# Shaping a nanobody against a BrnT toxin

Our target is a BrnT family toxin from the Aphanothecaceae, a group of cyanobacteria. The sequence may represent just one domain of the protein.

Target sequence: MQIGYDPQKNQKNIVERGLPFDNVIFLNWEQALIRIDDRKDYGEVRYNAFAIGEDGKAYSVTFTIRGDVVWIISFRRARDKERRLYEQRS

Our binder is a 115-residue nanobody, whose three variable loops are CDR1, CDR2 and CDR3.

Starting design: QVQLVESGGGLVQAGGSLRLSCAASGFTFSSLLVAWYRQAPGKEREWVAAIFGLIDETKYADSVKGRFTISRDNAKNTVYLQMNSLKPEDTAVYYCYVFGSGNYWGQGTQVTVSA

Predicted complex (target, then binder):
């Protein structure tokens, strides 16, 4: 998986959340629940993924596809309501 | 191993229709993101439409909304792009894209819309 991102957003996310964007590669993408993020007209399609990390914790990733690159827009811990929705999907 | 094969491209007059197919082989979880992108000569590849595996939610680029329909046949492991009311501006190589356990692109199929 080739990823890209805005370095200033990545640095902010490290400082504020302790989550380098590079760490998205360790998420369980095979079991991820992915939806289109249509909350705004962003001028590009954006996707939201809910995925479990290697630590067993749930994460939320917003990304877009730019050529062969998965462009990371945000990366955070999932909220409790998001986790409950994921668990009910089966 | 996911392998993607597009088909259904060709030459069509403006106002006509084509149906593109993207057949996947190699089993993965059905929640895969499947999308169509297109690239005209000298331009960047642009997103056209997407479908999600679990609930088949769909989204379209504004330029194709109302004319194109993405759909999925899980029994055939195939995603379709029905293209109606085609315009010369739709001329491009159309690529199937799958996101899941990796990033997978098809080889593309040419669509040419003549005036």
């Amino acid at each position: 998986m080739q990823i890209g991102y805005d370095p200033q957003k990545n640095q902010k996310n490290i400082v504020e959340r302790g989550l380098p964007f590079d760490n998205v590669i360790f998420l369980n993408w095979e079991q991820a629940l992915i939806r289109i993020d249509d909350r705004k007209d962003y001028g590009e399609v954006r996707y939201n993924a809910f995925a479990i990390g290697e630590d067993g914790k749930a994460y939320s990733v917003t990304f877009t596809i730019r050529g062969d690159v998965v462009w990371i827009i945000s990366f955070r811990r999932a909220r409790d309501k998001e986790r409950r929705l994921y668990e009910q999907r089966s | 191993q996911v392998q993607l094969v597009e088909s259904g491209g060709g030459l069509v007059q403006a106002g006509g229709s084509l149906r593109l197919s993207c057949a996947a082989s190699g089993f993965t979880f059905s929640s895969l993101l499947v999308a169509w992108y297109r690239q005209a000569p000298g331009k960047e590849r642009e997103w056209v439409a997407a479908i999600f595996g679990l609930i088949d939610e769909t989204k379209y680029a504004d330029s194709v909304k109302g004319r194109f329909t993405i759909s999925r046949d899980n029994a055939k492991n195939t995603v379709y792009l029905q293209m109606n009311s085609l315009k010369p501006e739709d001329t491009a190589v159309y690529y199937c894209y799958v996101f899941g356990s990796g990033n997978y692109w098809g080889q593309g199929t040419q669509v040419t819309v003549s005036a």

The site lies largely on the target's strands, which carry Leu33, Ile34, Arg35, Ile36, Tyr47, Phe63, Ile65 and Val70. Loops add residues such as Trp29, Glu30, Asp38 and Asp68, and a helix supplies Arg89.

Every structure and binding effect here is computed, and none is measured. Numbering runs sequentially along each chain, without an antibody numbering scheme. Each step mutates the binder and is compared with the best design so far, initially the starting design, which has no reliable pose on the target.

## 1. Ser31Leu/Phe52Val/Phe99Tyr

We begin with Ser31Leu/Phe52Val/Phe99Tyr, and computed binding goes down. CDR1 gains a greasy side chain, CDR2 loses a ring, and CDR3 gains a hydroxyl. Neither design settles convincingly on the target, so contacts cannot tell us why. We keep the start.

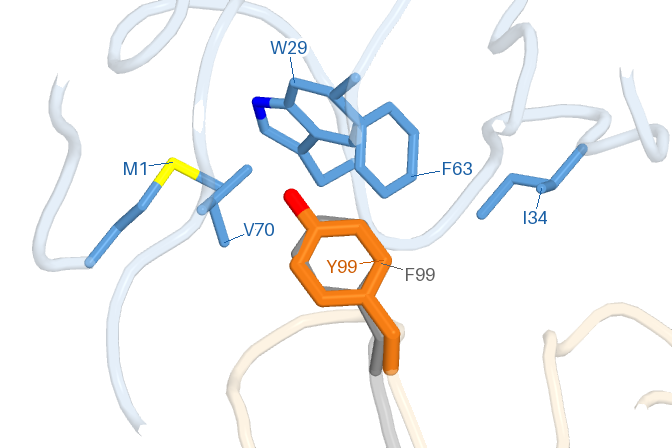
Phe99Tyr near target Trp29, Ile34 and Phe63, with the old side chain gray, the new one orange and target residues blue. Dashes in these pictures mark polar contacts in a single prediction; the text counts only contacts that most of the models share.

## 2. Phe99Tyr/Ser101Arg

Phe99Tyr/Ser101Arg is predicted to impair binding. Both mutations sit in CDR3, adding a hydroxyl and a positive charge, and the pose stays uncertain. Tyr99 has now appeared in two setbacks, though never alone.

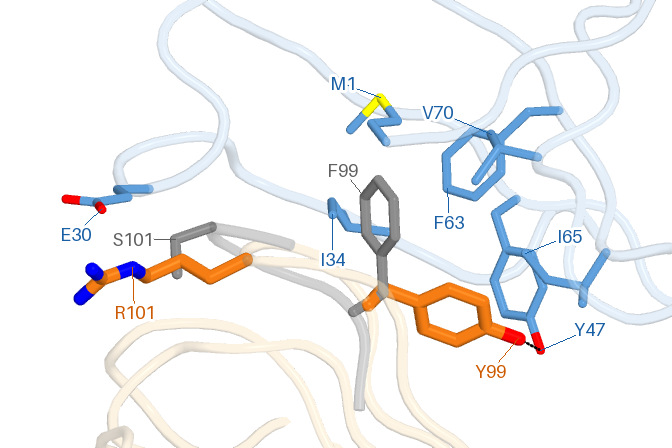
Phe99Tyr/Ser101Arg with target Glu30, Phe63 and Ile65.

## 3. Phe29Ile/Lys59Ile

With Phe29Ile/Lys59Ile, the nanobody is predicted to bind worse. Branched hydrocarbons replace a ring in CDR1 and a charge in CDR2, but we have no trustworthy interface to explain the loss.

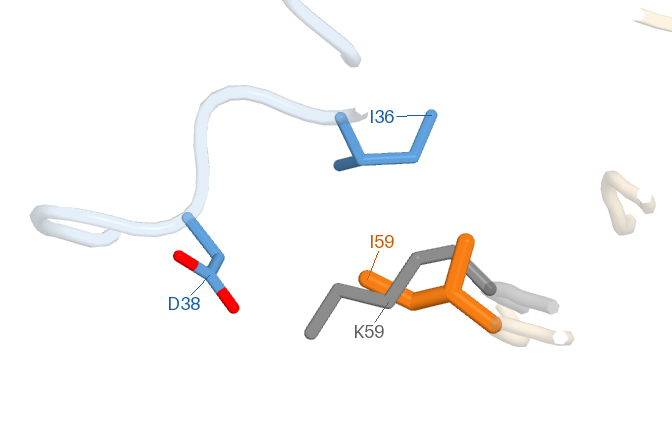
Lys59Ile beside target Ile36 and Asp38.

## 4. Ile55Thr/Ser101Gly

Ile55Thr/Ser101Gly leaves computed binding about level. CDR2 becomes more polar and CDR3 probably more flexible, yet the pose remains unresolved. Neither mutation is kept.

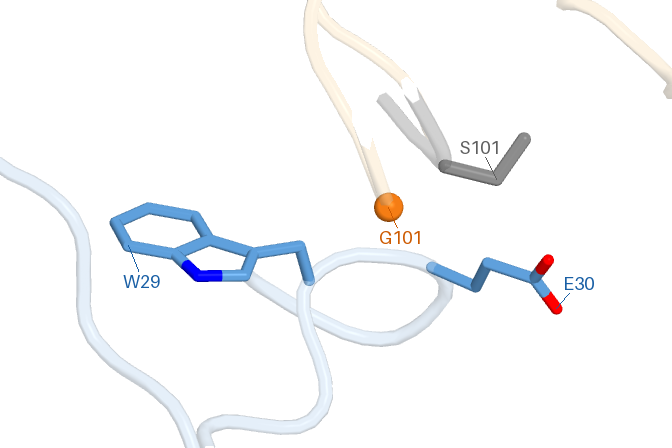
Ser101Gly near target Trp29 and Glu30.

## 5. Ala50Val/Tyr97Arg

Ala50Val/Tyr97Arg is expected to hurt binding. It enlarges a small CDR2 residue and trades an aromatic ring for a charge in CDR3. Without a dependable pose, we cannot blame either one.

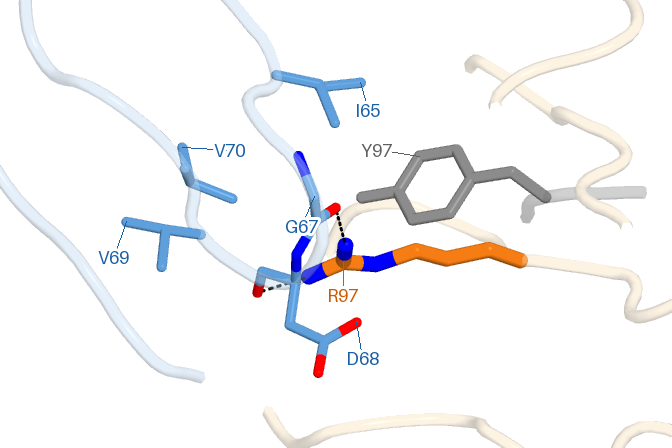
Tyr97Arg with target Ile65, Gly67 and Asp68.

## 6. Phe29Tyr/Glu57Tyr

For Phe29Tyr/Glu57Tyr, computed binding goes down. Tyrosine adds a hydroxyl in CDR1 and replaces a negative charge in CDR2. Again, no contacts are firm enough to interpret.

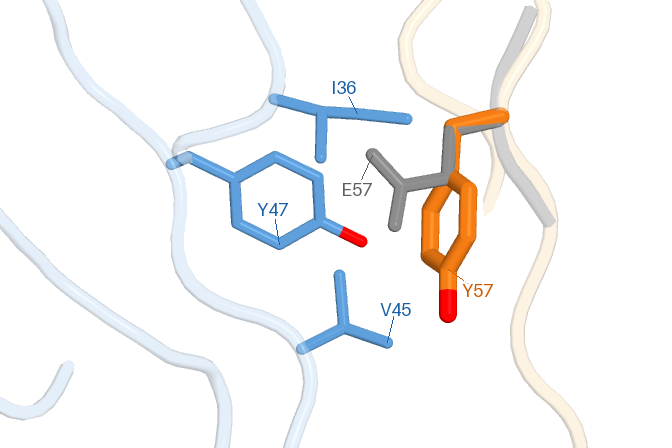
Glu57Tyr near target Ile36, Val45 and Tyr47, with the old binder laid onto the new pose.

## 7. Phe29Arg/Ser101His

The Phe29Arg/Ser101His variant is predicted to bind worse. CDR1 exchanges a hydrophobic ring for a charge, while CDR3 acquires a polar ring. Its placement is uncertain too, and the start remains the best design so far.

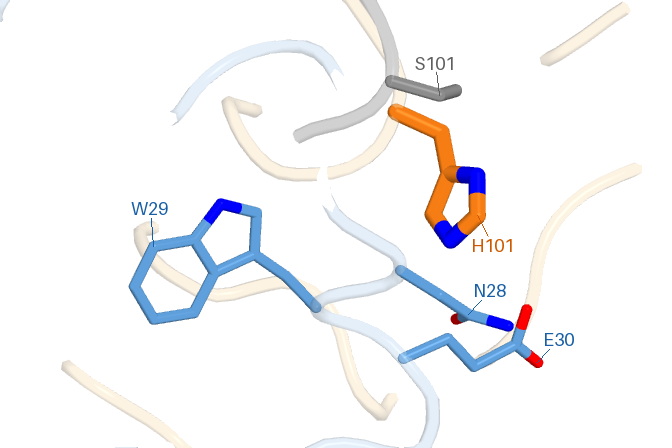
Ser101His near target Asn28, Trp29 and Glu30, with the old binder laid onto the new pose.

## 8. Leu54Phe/Tyr97Gln

Leu54Phe/Tyr97Gln makes little difference to computed binding. CDR2 gains a ring and CDR3 loses one. With no clear pose on either side, this says little about what a formed interface would tolerate, and we keep neither.

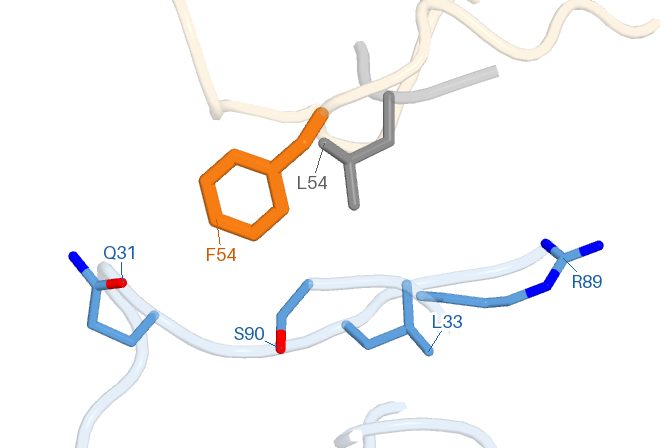
Leu54Phe with target Gln31, Leu33 and Arg89.

## 9. Phe52Ala/Phe99Leu

Phe52Ala/Phe99Leu is predicted to improve binding, and a credible pose appears. In CDR2, Ala52 rests against the target's Ile34 and Ile36. In CDR3, Leu99 nestles against the target's Trp29 and Phe63.

Both contacts pair hydrocarbon with hydrophobic surface. The phenylalanines may have been too bulky to let the proteins meet closely, although we cannot separate their effects. We carry both mutations forward.

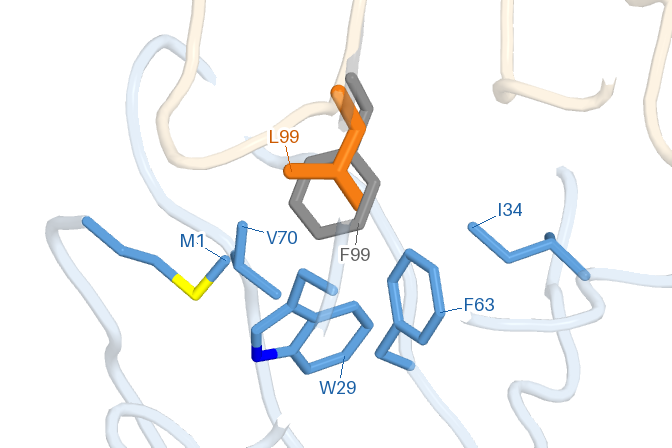
Phe99Leu among target Trp29, Ile34, Phe63 and Val70.

## 10. Gly100Arg/Gly102Ala

After Gly100Arg/Gly102Ala, computed binding is essentially unchanged. In CDR3, Gly100 only grazed the target's Met1, Trp29 and Glu30, whereas Arg100 lies against Glu30 and forms a salt bridge with it. Ala102 loses the glycine's faint touch on target Met1.

Elsewhere, binder Tyr37 leaves target Ile65, and binder Ala52 leaves target Ile34. Those losses may offset the new charge pair. The best design so far stands.

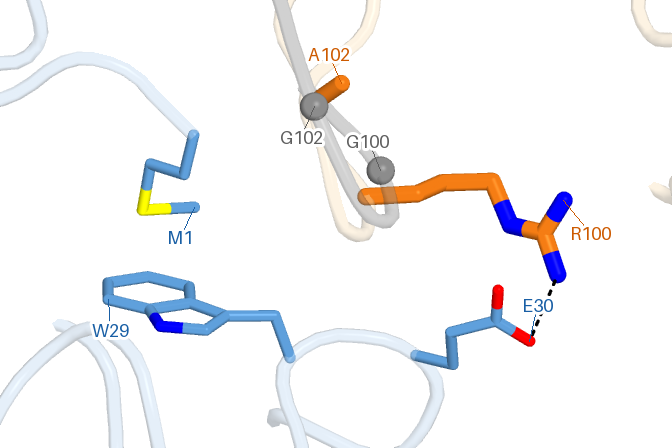
Gly100Arg/Gly102Ala with target Met1, Trp29 and Glu30.

## 11. Ile55Val/Gly100Arg/Asn103Ser

With Ile55Val/Gly100Arg/Asn103Ser, computed binding goes up sharply. Arg100 again makes the salt bridge to target Glu30. Also in CDR3, Ser103 keeps the asparagine's hydrogen bond to the backbone of target Asp68 and now packs against that residue. Position 55, in CDR2, makes no lasting contact before or after.

The shorter serine may let the loop sit closer. Since Arg100 also appeared in a neutral step, the salt bridge alone is not a sufficient explanation. All three mutations are kept.

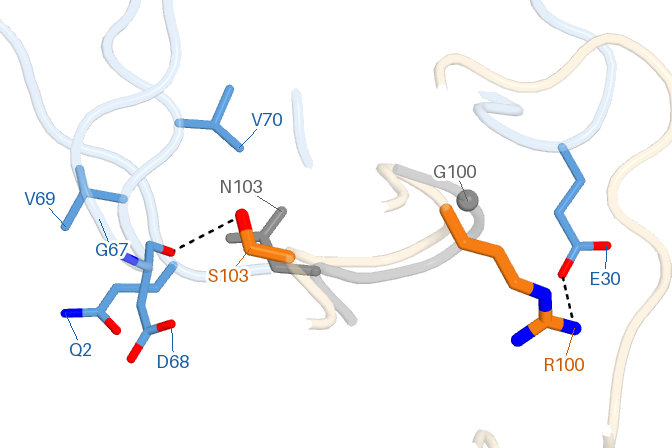
Asn103Ser/Gly100Arg with target Glu30, Gly67 and Asp68.

## 12. Phe29Leu/Leu32Gly/Leu54Val

Phe29Leu/Leu32Gly/Leu54Val is expected to hurt binding. In CDR1, position 29 has no steady contact either way, and Gly32 gives up the leucine's light touch on target Trp29 and Glu30. In CDR2, Leu54 lay against target Arg89, which valine scarcely reaches.

Binder Arg100 gains a hydrogen bond to the backbone of target Glu30, but binder Ser103 stops packing against target Asp68. Thinner packing overall may explain the decline, and we discard the set.

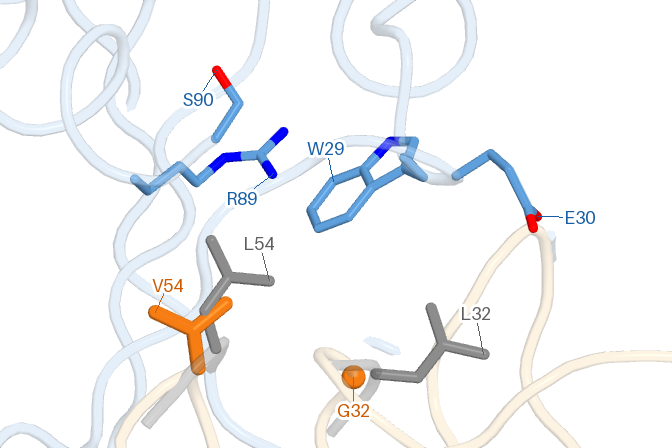
Leu54Val/Leu32Gly with target Trp29, Glu30 and Arg89.

## 13. Tyr97Leu/Ser103Gln

Tyr97Leu/Ser103Gln is predicted to impair binding severely. Leu97 still touches target Ile65, as the tyrosine did. Gln103 keeps the hydrogen bond to the target's Asp68 backbone and spreads across its Ile65, Asp68 and Val70.

Now look beyond CDR3's mutated residues. Binder Ala50 and Ser101 gain contacts, but binder Leu33 leaves target Phe63, binder Leu99 leaves target Trp29, and the framework's Trp105 loses its hydrogen bond to target Asp68. The local gains seem to come at the expense of the wider fit, so we move on without them.

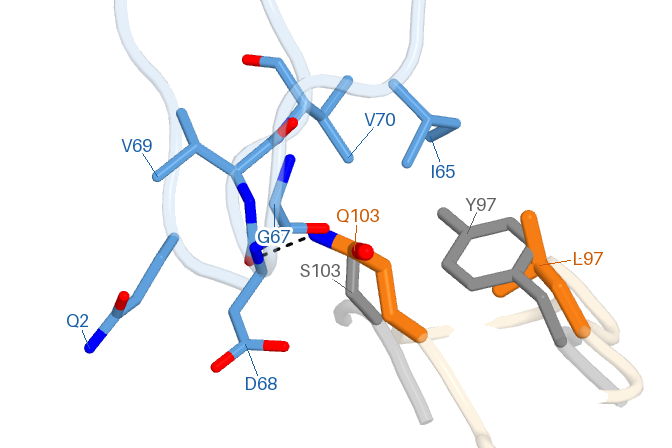
Ser103Gln/Tyr97Leu with target Ile65, Asp68 and Val70.

## 14. Tyr97Lys/Leu99Tyr

The Tyr97Lys/Leu99Tyr variant is predicted to bind far worse, and it no longer has a reliable pose. Binder Tyr97 had covered target Ile65, and binder Leu99 had met target Trp29 and Phe63. A charge and a larger, hydroxyl-bearing ring plausibly suit those hydrophobic surfaces poorly, though either could be responsible. We keep the earlier residues.

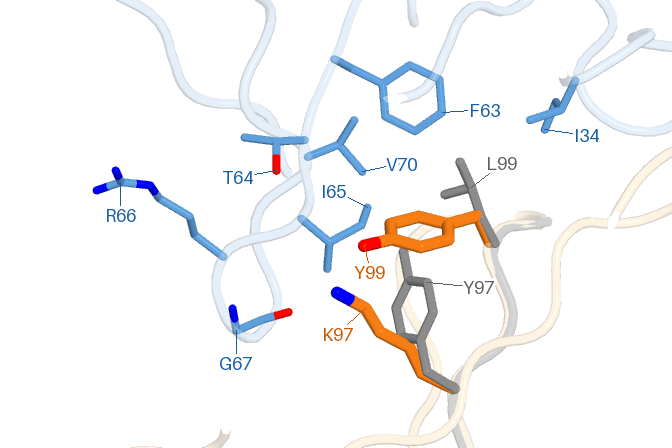
Leu99Tyr/Tyr97Lys near target Ile34, Phe63 and Ile65, with the variant laid onto the earlier design's pose.

## 15. Glu57Trp/Ser101Tyr

On making Glu57Trp/Ser101Tyr, we see computed binding go down steeply. In CDR2, Glu57 had hydrogen-bonded to the backbone of target Ile36, whereas tryptophan leans on target Arg35. In CDR3, Ser101 only brushed target Met1. Tyr101 makes a backbone-to-backbone hydrogen bond there, bonds to target Asn28, and packs against target Trp29 and Glu30.

The framework gains contacts too, while binder Leu54 leaves target Arg89. So many additions do not readily explain the drop. Losing the glutamate's hydrogen bond, and its negative charge near Arg35, is one possibility. Neither mutation stays.

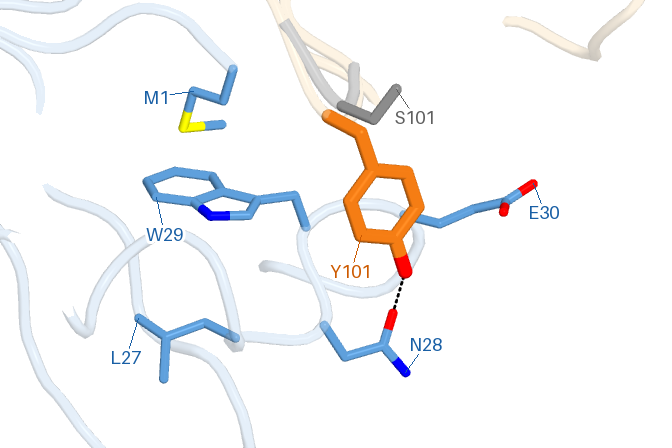
Ser101Tyr with target Met1, Asn28, Trp29 and Glu30.

## 16. Leu32Gly/Gly53Leu

Leu32Gly/Gly53Leu is expected to help binding. In CDR1, Leu32's slight contact with target Trp29 and Glu30 gives way to an equally slight one between Gly32 and target Ile34. In CDR2, Gly53 skimmed target Leu33 and Ile34, while Leu53 makes no steady contact.

The gains appear elsewhere. Binder Ser31 hydrogen-bonds to the target's Glu30 backbone, binder Tyr37 bonds to target Tyr47, and binder Ala50 meets target Ile36. Packing is lost between binder Leu33 and target Phe63, and between binder Ser103 and target Asp68.

Moving bulk between the loops may reseat them. Leu32Gly was also part of the decline in step 12, so its value may depend on its partners. This pair joins the best design so far.

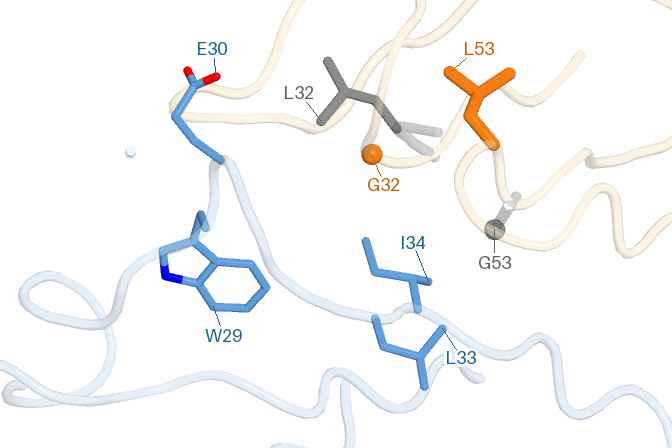
Leu32Gly/Gly53Leu with target Trp29, Glu30, Leu33 and Ile34.

## 17. Ser31Arg/Val55His/Tyr97Arg

Ser31Arg/Val55His/Tyr97Arg is predicted to impair binding greatly. Arg31 trades the serine's bond to the target's Glu30 backbone for one to its Gln31 backbone, and packs on its Gln31 and Leu33. That brings a positive charge close to target Arg83. Val55, which by now rested on target Leu33, becomes a histidine touching target Arg35 and the stretch from Tyr86 to Arg89.

Arg97 abandons target Ile65 for hydrogen bonds to the target's Gly67 and Asp68 backbone. Other contacts shuffle, and binder Tyr37 loses its bond to target Tyr47. Charge repulsion and lost hydrophobic packing may outweigh the new polar contacts. We drop all three.

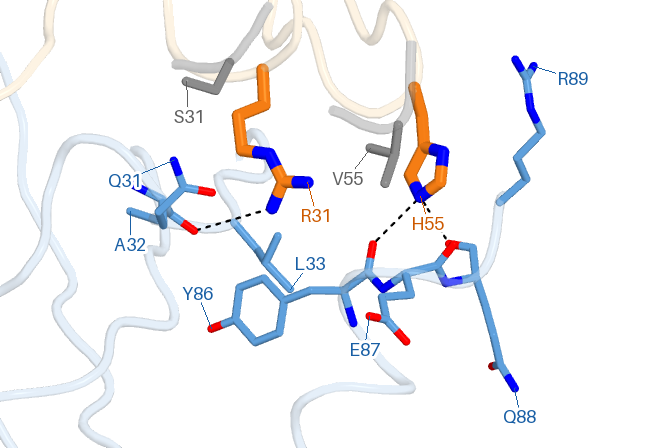
Val55His/Ser31Arg with target Gln31, Leu33, Glu87 and Arg89.

## 18. Val34Leu/Leu54Val

Val34Leu/Leu54Val has no appreciable effect on computed binding. Binder position 34, in CDR1, makes no steady contact either way. Leu54 has shifted onto target Leu33, and valine preserves that contact.

Binder Arg45 gains a salt bridge to target Asp68, and binder Ala50 moves to target Tyr47. Meanwhile, binder Ala50 and Ala52 leave target Ile36, and binder Tyr37 loses its hydrogen bond. These exchanges may cancel, and neither mutation is kept.

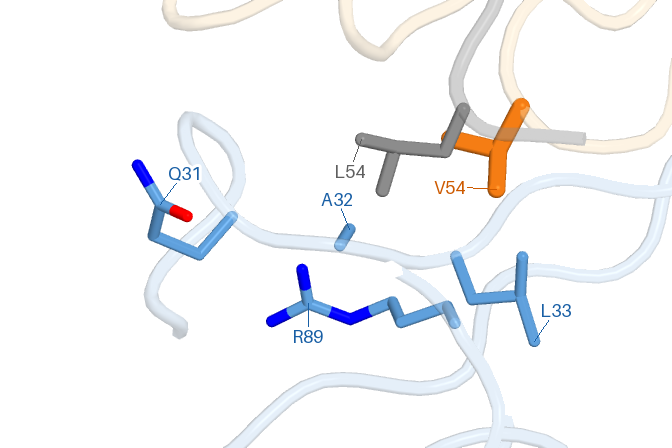
Leu54Val with target Gln31, Leu33 and Arg89.

## What this target wants

The overall best comes from step 16 and carries Leu32Gly/Phe52Ala/Gly53Leu/Ile55Val/Phe99Leu/Gly100Arg/Asn103Ser. It is predicted to bind far better than the start, with moderate confidence in its modelled interface.

Final design: QVQLVESGGGLVQAGGSLRLSCAASGFTFSSGLVAWYRQAPGKEREWVAAIALLVDETKYADSVKGRFTISRDNAKNTVYLQMNSLKPEDTAVYYCYVLRSGSYWGQGTQVTVSA

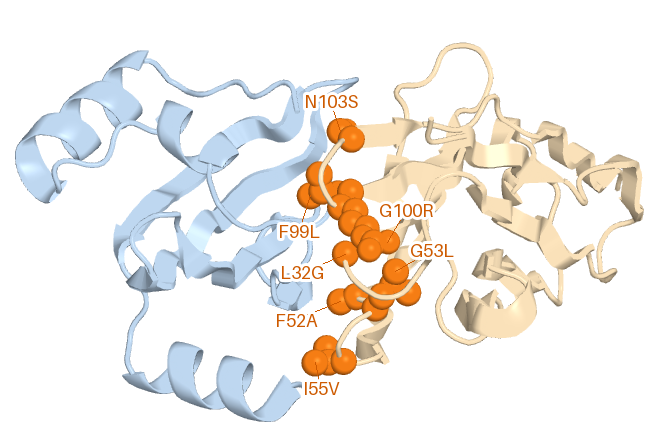
The whole final complex, with the target pale blue, the binder pale orange and side chains that differ from the start as orange spheres.

The predictions favor a closely fitted hydrophobic center. The target's Ile36 takes small side chains, binder Ala50 and Ala52, while binder Leu33 covers target Ile34, Ile36 and Tyr47. Binder Leu54 and Val55 meet target Leu33. In CDR3, the favored residues are an aliphatic Leu99 against target Trp29 and Phe63, and an aromatic Tyr97 against target Ile65.

Around that center, they favor matched charges and hydrogen bonds. Binder Arg100 pairs with target Glu30, whose backbone bonds to binder Ser31. Binder Glu57 pairs with target Arg35 and bonds to the target's Ile36 backbone, and binder Lys59 lies against target Ile36 and Asp38. The framework contributes as well: Tyr37 bonds to target Tyr47, Trp47 covers target Asp38 and Val45, and Trp105 engages target Ile65, Gly67 and Asp68.

They disfavor designs with tyrosine at binder position 99, a positive charge at 97, large aromatics at 57, bulky residues at 101, or an arginine near target Arg83. These mutations always came with others, so treat each warning as an inference. Above all, the predictions favor preserving the existing fit, because a larger side chain can add contacts while computed binding goes down.